Q: The target is the CRISPR-associated exonuclease Cas4 from Thermoproteaceae: MTYKPTPKDVLELMWCPRYLWYMRHIPLPPTERMLAGKRAEAAAVRRLSAMLKAEPKLVYVDVGWARGVIDAVAKRRSPVEVKLGPRREIYRWQLYAEAYLLANALRMAVYEAYIYYIDRDQLDKYAIGPDELKTGEILLKKAKKVVEGPPPISSKTPKCGYCEYRNICEIAQA

The starting minibinder is: QRPLTPEVFEYSMENVEKLRMAFEVRGITPSDPKFHKLAMNLLVDNIGLSKKDAEKVLDAFLSQ

Folding the sequences together gives this model.
């Protein structure tokens, strides 16, 4: 087994399954905006340690068939995801996947998870229970099936106009 | 513009094959003009080949 799904793959899956497939099969080089975002996120982690008493370092987890990098862990067991830009409900799916991975790697219950929005200096809290952990597991398995399978068919939506793959996606061009 | 070295040629051929797979699930064959258009976009815009080099890659791909 060479591919292990990640929480980022879950985010891409929920945005568009065909986008996830493109990202893993026809990767694009990072843009300067993406690199600047990574630098801003790294700087924000230090702020989180004061605010949440979180460890100011990335936490790498691997449960054999799935893996991930968690931006920070608060209260020894609560994953924290750091985002540049506006709030988006879709980010909760990435967070559920992170919670699943952390719970299984630590063999501990995860009761809370957080998203920190850099530009807004705003912290959102998510309650984590068995349903959220199960959802995280299910979505990681679905991401694995998508990446390892044939390219999925997706519907054209307004988001296709902003898609990095719009110029090569026949759905976006339709 | 990215020079068409043997390494870049192989990388380009692999990416065009991935694009062909994406079209196949939609029932669109490589003979469709839409495939040619979007494959040229991939080779020129995403990979960075000159138009002339991209045409060489695509011609080679279609000749297999």
């Amino acid at each position: 087994m060479t591919y292990k799904p990640t929480p980022k793959d879950v985010l891409e899956l929920m945005w568009c399954p065909r986008y996830l497939w493109y990202m893993r099969h026809i990767p694009l080089p990072p843009t300067e905006r993406m690199l600047a975002g990574k630098r801003a996120e790294a700087a924000a982690v230090r702020r989180l340690s004061a605010m949440l008493k979180a460890e100011p370092k990335l936490v790498y987890v691997d449960v054999g068939w799935a893996r991930g990098v968690i931006d920070a862990v608060a209260k020894r067991r609560s994953p924290v995801e750091v985002k540049l830009g506006p709030r988006r409900e879709i980010y909760r799916w990435q967070l559920y996947a992170e919670a699943y991975l952390l719970a299984n790697a630590l063999r501990m219950a995860v009761y809370e998870a957080y998203i920190y929005y850099i530009d807004r200096d705003q912290l959102d809290k998510y309650a984590i229970g068995p349903d959220e952990l199960k959802t995280g597991e299910i979505l990681l398995k679905k991401a694995k099936k998508v990446v390892e399978g044939p390219p999925p068919i997706s519907s054209k939506t307004p988001k296709c106009g902003y898609c990095e793959y719009r110029n090569i996606c026949e759905i976006a061009q339709a | 513009q990215r020079p068409l070295t043997p390494e870049v040629f192989e990388y380009s051929m692999e990416n065009v094959e991935k694009l062909r797979m994406a079209f196949e699930v939609r029932g669109i064959t490589p003979s469709d003009p839409k495939f040619h258009k979007l494959a040229m976009n991939l080779l020129v815009d995403n990979i960075g080949l000159s138009k002339k080099d991209a045409e060489k890659v695509l011609d080679a791909f279609l000749s297999q």

A: Every structure and outcome here is a computed prediction, with no experimental check.

Q: The first design is N15D/D45F. The binder's Asn15, in helix 1, grazes the target's His25 and Ile26, and its Asp45, in helix 2, grazes the target's Asn167. Does the variant lose or gain affinity?

A: It is predicted to lose a great deal, with no reliable pose. A charge moves and a bulky ring appears at the interface's edge, and either could be responsible. The start remains the incumbent.

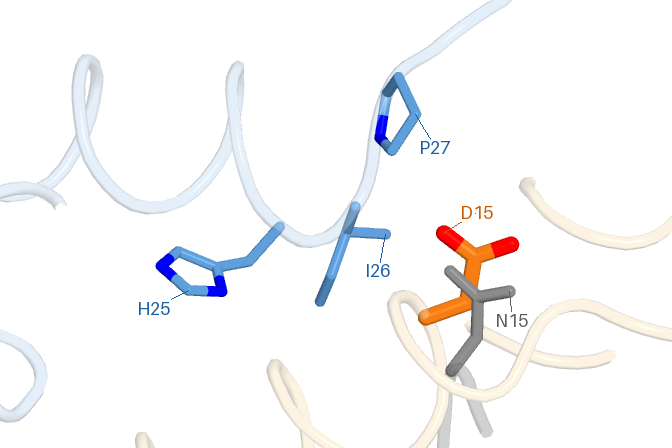
N15D laid onto the starting pose near the target's His25, Ile26 and Pro27, with the old side chain gray, the new orange and target residues blue. These views use one predicted model apiece and draw its polar contacts as dashes; the description keeps to bonds found in a majority of the models.

Q: Next is N15H/V25S. Besides Asn15, this changes the binder's Val25, which rests on the target's Pro151. True or false: it binds less well than the incumbent.

A: False; predicted binding is about the same, so the incumbent stays. His15 packs against the target's Ile26. Ser25 keeps the Pro151 contact and hydrogen-bonds to that residue's backbone and the target's Arg18. These bonds may offset the lost hydrophobic surface, or the substitutions may cancel.

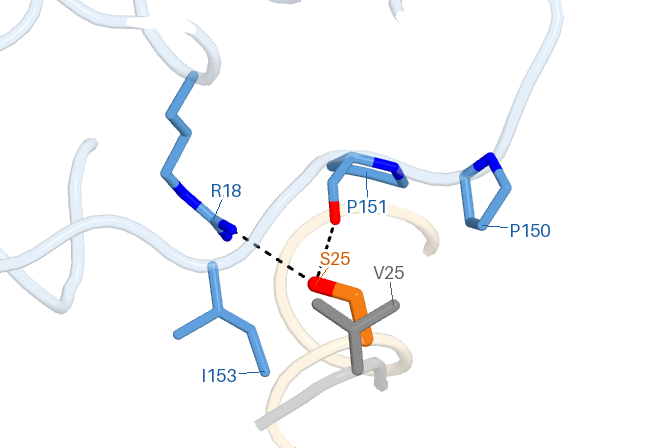
V25S with the target's Arg18, Pro150, Pro151 and Ile153.

Q: The binder's Leu38, in helix 2, lies against the target's Ile168, Glu170 and Gln173. What would you expect from L38V?

A: Expect much weaker binding, as no convincing complex forms. Valine branches close to the backbone, which may suit both the helix and this site poorly. It is dropped.

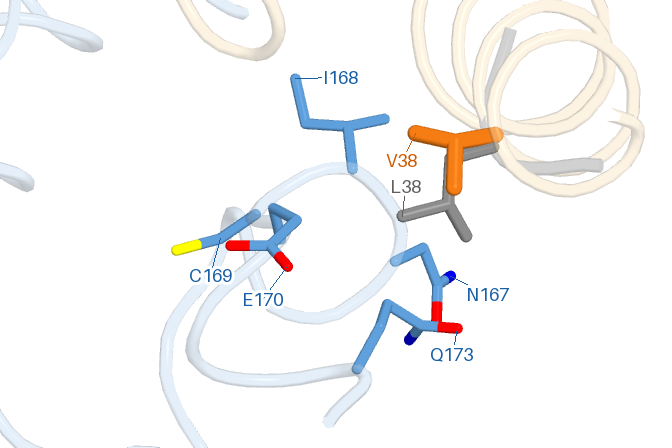
L38V with the target's Ile168, Glu170 and Gln173.

Q: Would L38N, replacing that same leucine, be a gain or a loss?

A: A large predicted gain, making it the incumbent. Asn38 still touches the target's Ile168 and now hydrogen-bonds to its Gln173. Elsewhere, the binder's loop residue Ile28 meets the target's Glu170, while the binder's Ala22 leaves the target's Pro151. Asparagine is shaped much like leucine but has a polar tip, which probably suits this partly polar patch. Valine offers neither feature.

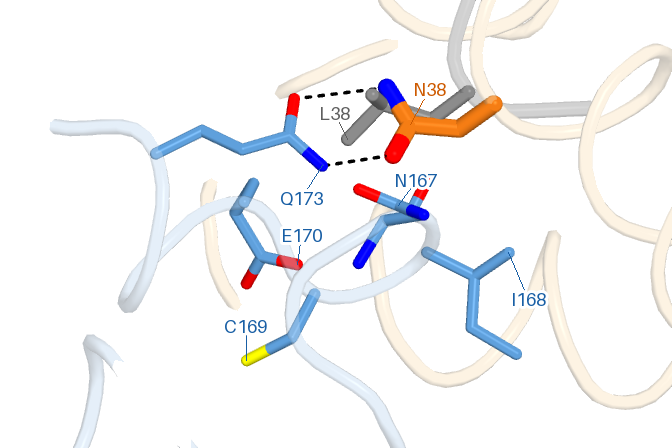
L38N with the target's Ile168, Glu170 and Gln173.

Q: The binder's Tyr11 brushes the target's Pro27, and its Ile47 has no lasting target contact. Could Y11W/I47L weaken the interaction?

A: Unlikely; it is predicted to strengthen it, and both substitutions are carried forward. Neither new residue touches the target steadily, though the binder's Ala22 now meets the target's Tyr22. The contacts don't explain the gain.

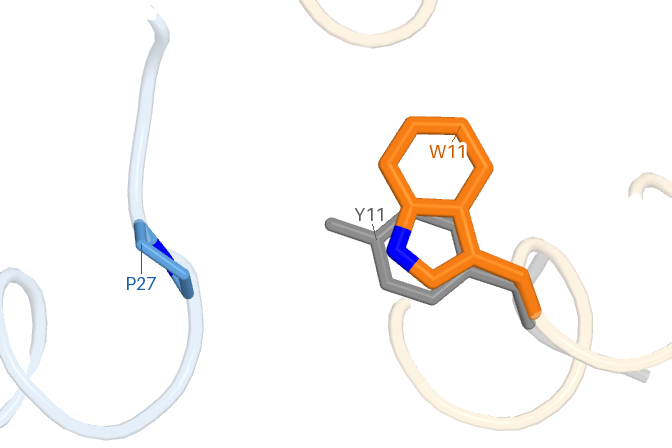
Y11W near the target's Pro27.

Q: In helix 1, the binder's Met21 lies on the target's Trp21, and its Val25 on the target's Pro151 and Ile153. Does M21E/V25S lose or gain affinity?

A: It loses predicted affinity and is set aside. Glu21 still reaches the tryptophan. Ser25 touches Pro151 and hydrogen-bonds to the target's Arg18, but misses Ile153. Polar groups probably cover these nonpolar surfaces less well, though the blame can't be divided.

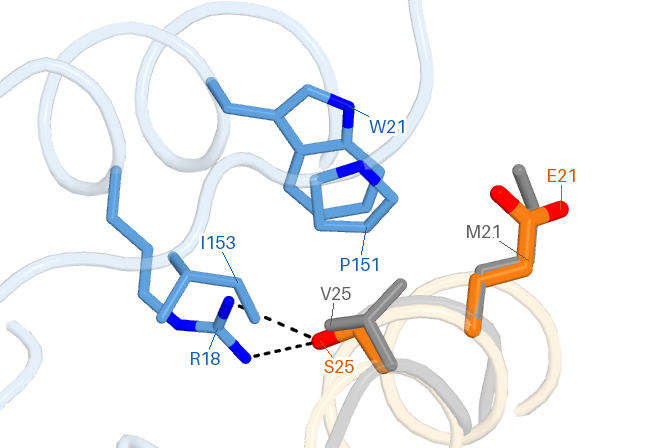
V25S and M21E with the target's Arg18, Trp21, Pro151 and Ile153.

Q: The binder's Leu42, in helix 2, packs against the target's Ile168. True or false: with L42E, it no longer binds as well as the incumbent.

A: True; predicted binding falls sharply and the pose becomes uncertain. Burying a carboxylate against isoleucine would strip away its water with nothing to compensate. Leucine stays.

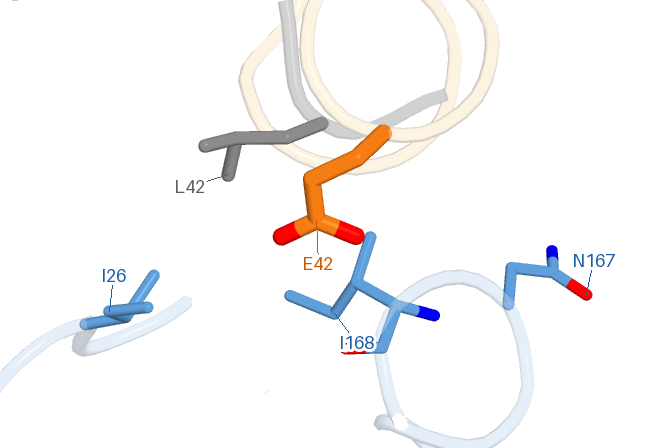
L42E laid onto the incumbent's pose near the target's Ile26, Asn167 and Ile168.

Q: The binder's Asn15 still just skims the target's His25 and Ile26. Its Arg26 forms a salt bridge with the target's Glu170 and touches Ile171. What would you expect from N15H/R26M?

A: Expect stronger binding; this becomes the incumbent. His15 packs on the target's Ile26 and Pro27 and hydrogen-bonds to the proline's backbone. Met26 gives up the salt bridge but lies against the target's Ile153 and Ile171, a plausible home for a flexible, nonpolar chain. Meanwhile, the binder's Ala22 loses the target's Trp21 and Tyr22, and its Val25 loses Ile153. Neither substitution appears alone, so the credit goes to the pair.

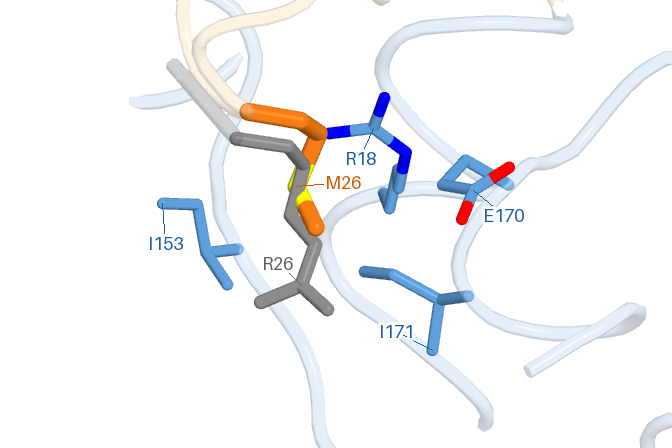
R26M with the target's Arg18, Ile153, Glu170 and Ile171.

Q: The binder's Lys18 lies along the target's Trp21, His25 and Ile26, hydrogen-bonding to the histidine. Its Leu42 touches the target's Ile26 and Ile168. Would K18I/L42M be a gain or a loss?

A: A large predicted loss, without a dependable pose, so the incumbent holds. Isoleucine lacks lysine's reach and hydrogen-bonding tip, which may matter, though methionine could also fit poorly.

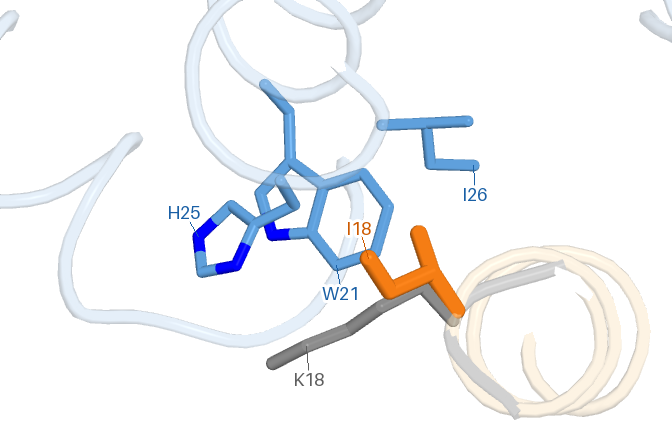
K18I laid onto the incumbent's pose near the target's Trp21, His25 and Ile26.

Q: The binder's His15 contacts the target's Ile26 and Pro27, including that backbone hydrogen bond, and its Leu47 grazes the target's Pro29. Could H15L/L47K weaken the interaction?

A: Yes, it likely weakens it greatly, and both are discarded. No clear pose emerges. Leu15 cannot make the hydrogen bond, and Lys47 might disturb the binder's own packing; either could contribute.

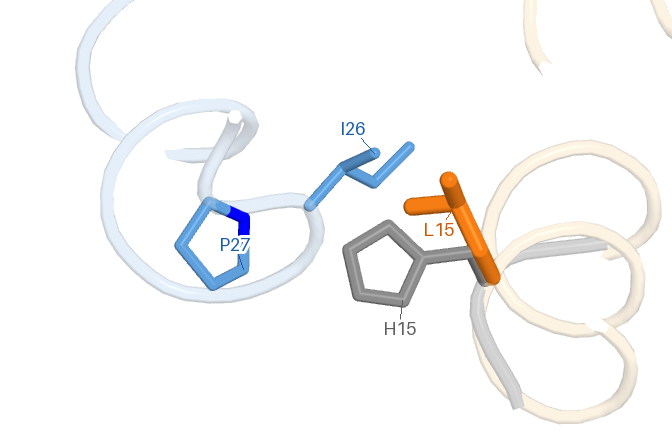
H15L laid onto the incumbent's pose near the target's Ile26 and Pro27.

Q: The binder's His36, in helix 2, has no regular contact with the target. Does H36Q lose or gain affinity?

A: It loses heavily in the prediction, with no trustworthy complex, so histidine stays. Interface contacts can't account for this; His36 may support the binder's fold.

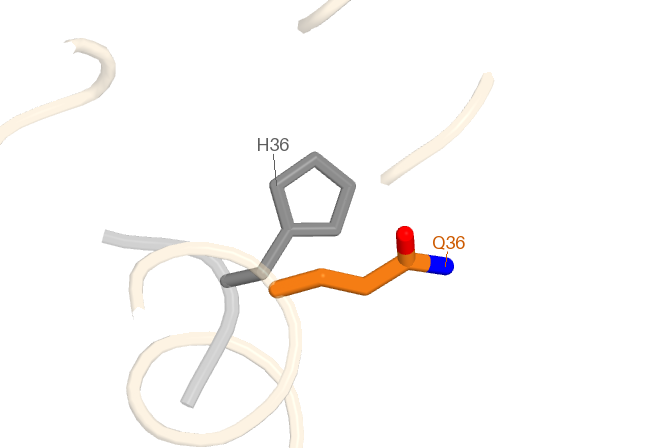
H36Q laid onto the incumbent's pose, with no target residue close enough to draw.

Q: The binder's Leu19 touches the target's Ile168, and its Ala22 backbone hydrogen-bonds to the target's Arg18. True or false: L19V/A22R binds less well than the incumbent.

A: True, far less well as modelled, and it is rejected. It finds no settled pose. Valine may fall short of Ile168, while arginine would bring bulk and positive charge beside the target's own arginine.

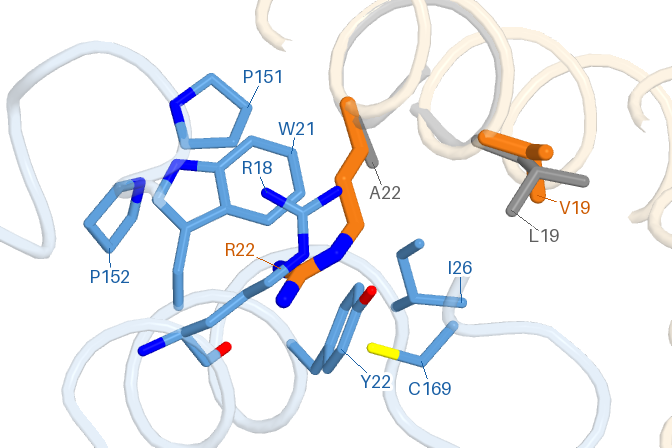
A22R and L19V laid onto the incumbent's pose near the target's Arg18, Trp21, Tyr22 and Ile26.

Q: What would you expect from M21A, at the binder methionine that rests on the target's Trp21?

A: Expect much weaker binding and no well-defined pose. Alanine is probably too short to cover the tryptophan ring, and this lone substitution shows that the position matters. Methionine is kept.

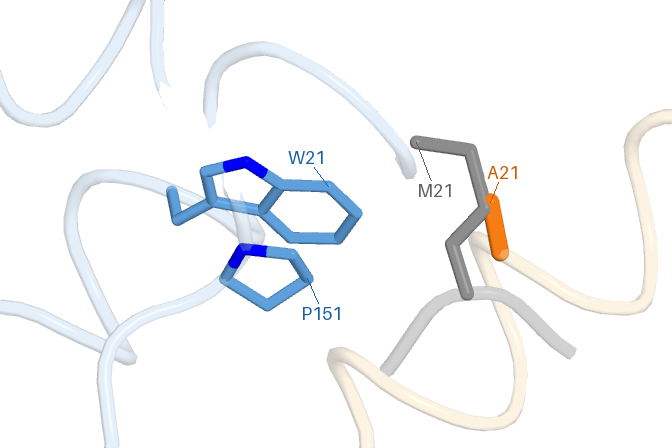
M21A laid onto the incumbent's pose near the target's Trp21 and Pro151.

Q: The binder's Phe23 lies against the target's Glu170, and its Asn46 against the target's Leu28. Would F23L/N46L be a gain or a loss?

A: A large predicted loss, leaving the incumbent in place. The pose is unreliable. Losing the aromatic ring or the polar amide could each be the cause.

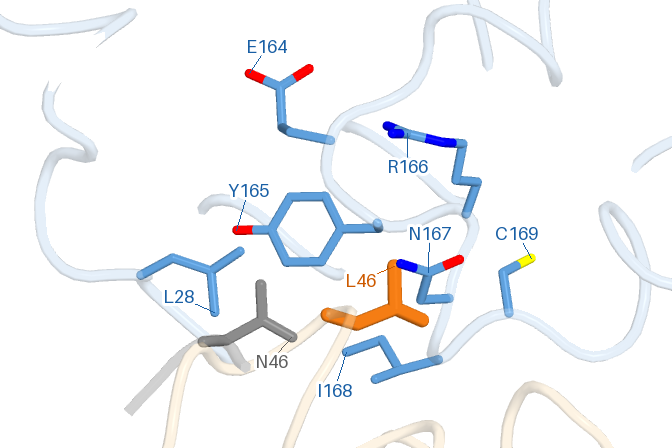
N46L laid onto the incumbent's pose near the target's Leu28, Glu164, Asn167 and Ile168.

Q: Could K18F weaken the interaction? It replaces the binder lysine that spans the target's Trp21, His25 and Ile26.

A: Yes, it likely weakens it severely, and lysine stays. The binder adopts a different pose, with Phe18 against the target's Thr135. A rigid ring apparently cannot replace a slender chain that hydrogen-bonds to the target's His25.

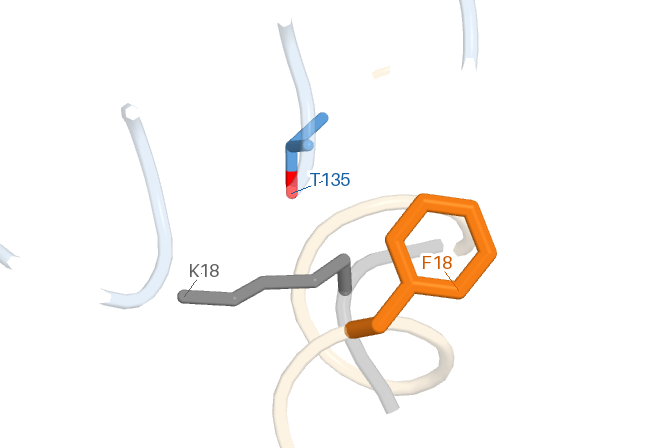
K18F near the target's Thr135, with the earlier binder laid onto the variant's pose.

Q: K18N/I28N changes that lysine and the binder's loop residue Ile28, which touches the target's Glu170. Does it lose or gain affinity?

A: It loses much of its predicted affinity, docks uncertainly and is dropped. Asparagine is polar but probably too short to do lysine's job, although the loop change may hurt too.

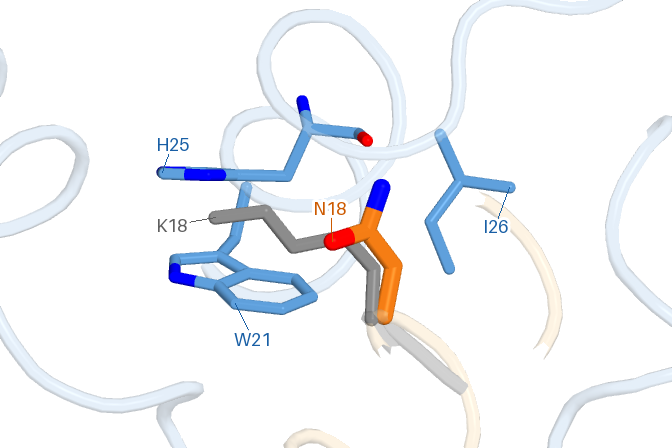
K18N laid onto the incumbent's pose near the target's Trp21, His25 and Ile26.

Q: True or false: A22E, where the binder's backbone hydrogen-bonds to the target's Arg18, binds less well than the incumbent.

A: True; predicted binding is far weaker, with no credible pose, despite the opposite charge nearby. Since the design carrying arginine here also fares badly, space is probably the constraint. Alanine stays.

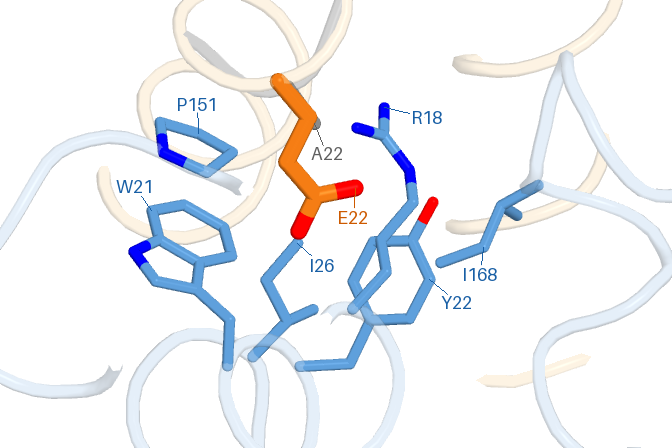
A22E laid onto the incumbent's pose near the target's Arg18, Trp21, Tyr22 and Pro151.

Q: The binder's Val25 sits on the target's Pro151. What would you expect from V25A?

A: Expect much weaker binding, so valine remains. Ala25 still touches the proline, and the contacts alone don't explain so large a drop. Alanine may lack both valine's bulk and the hydrogen bonding that could partly compensate in serine.

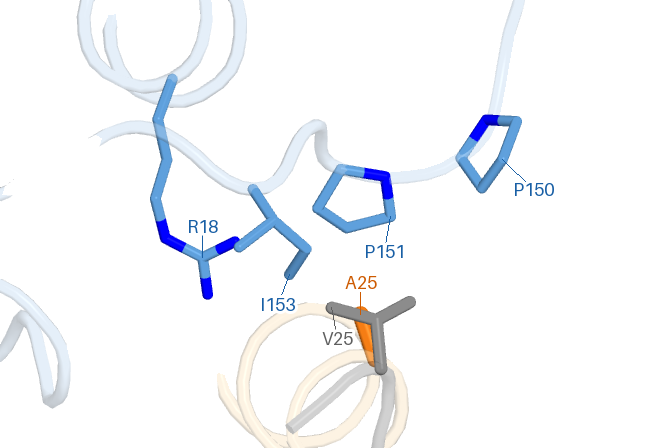
V25A with the target's Arg18, Pro150, Pro151 and Ile153.

Q: The binder's Met21 covers the target's Trp21, and its Asn46 meets the target's Leu28. Would M21E/N46F be a gain or a loss?

A: A large predicted loss, with no firm pose, so neither is kept. Glu21 also appears in an earlier, milder loss, and Phe46 may add crowding, but neither is isolated.

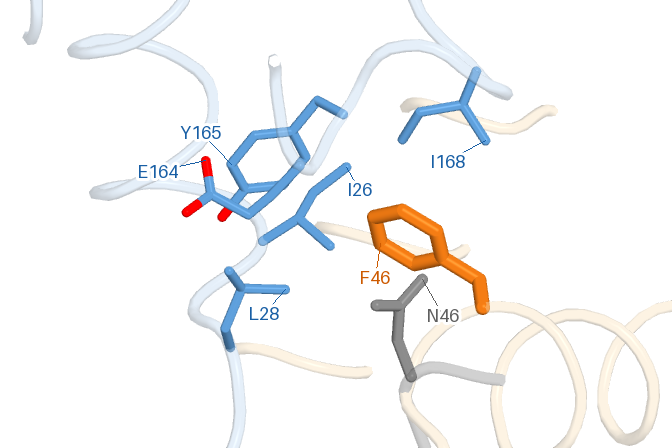
N46F laid onto the incumbent's pose near the target's Ile26, Leu28, Glu164 and Ile168.

Q: Which design is best overall?

A: Y11W/N15H/R26M/L38N/I47L, which has a confident modelled interface and is predicted to bind far better than the start. In this complex, the binder's Trp11 touches the target's Pro29, and its Lys34 forms a salt bridge with the target's Glu170.

Its sequence is: QRPLTPEVFEWSMEHVEKLRMAFEVMGITPSDPKFHKNAMNLLVDNLGLSKKDAEKVLDAFLSQ

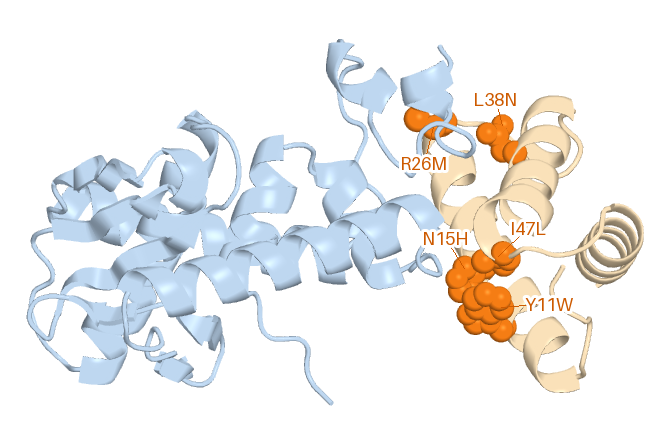
The whole final complex, with the target pale blue, the binder pale orange and side chains that differ from the start as orange spheres.

Q: What does this target want from a binder?

A: In helix 1, the predictions favor a long, hydrogen-bonding Lys18 across the target's Trp21, His25 and Ile26, a nonpolar Met21 on that tryptophan, a small Ala22 by the target's Arg18, and Val25 on the target's Pro151. They also favor His15 at the target's Pro27 backbone together with Met26 against its Ile153 and Ile171, though only as a pair.

In helix 2, they favor a hydrophobic Leu42 on the target's Ile168 and a polar Asn38 bonding to its Gln173, the clearest single gain. The binder's Leu19, Phe23, Ile28, Asn41 and Asn46 also line the interface, but none is varied alone.

In the binder, the predictions argue against large charged residues at 22, glutamate at 42, alanine at 21 or 25, valine at 38 and replacing Lys18. They also favor keeping His36, even though it makes no steady contact with the target.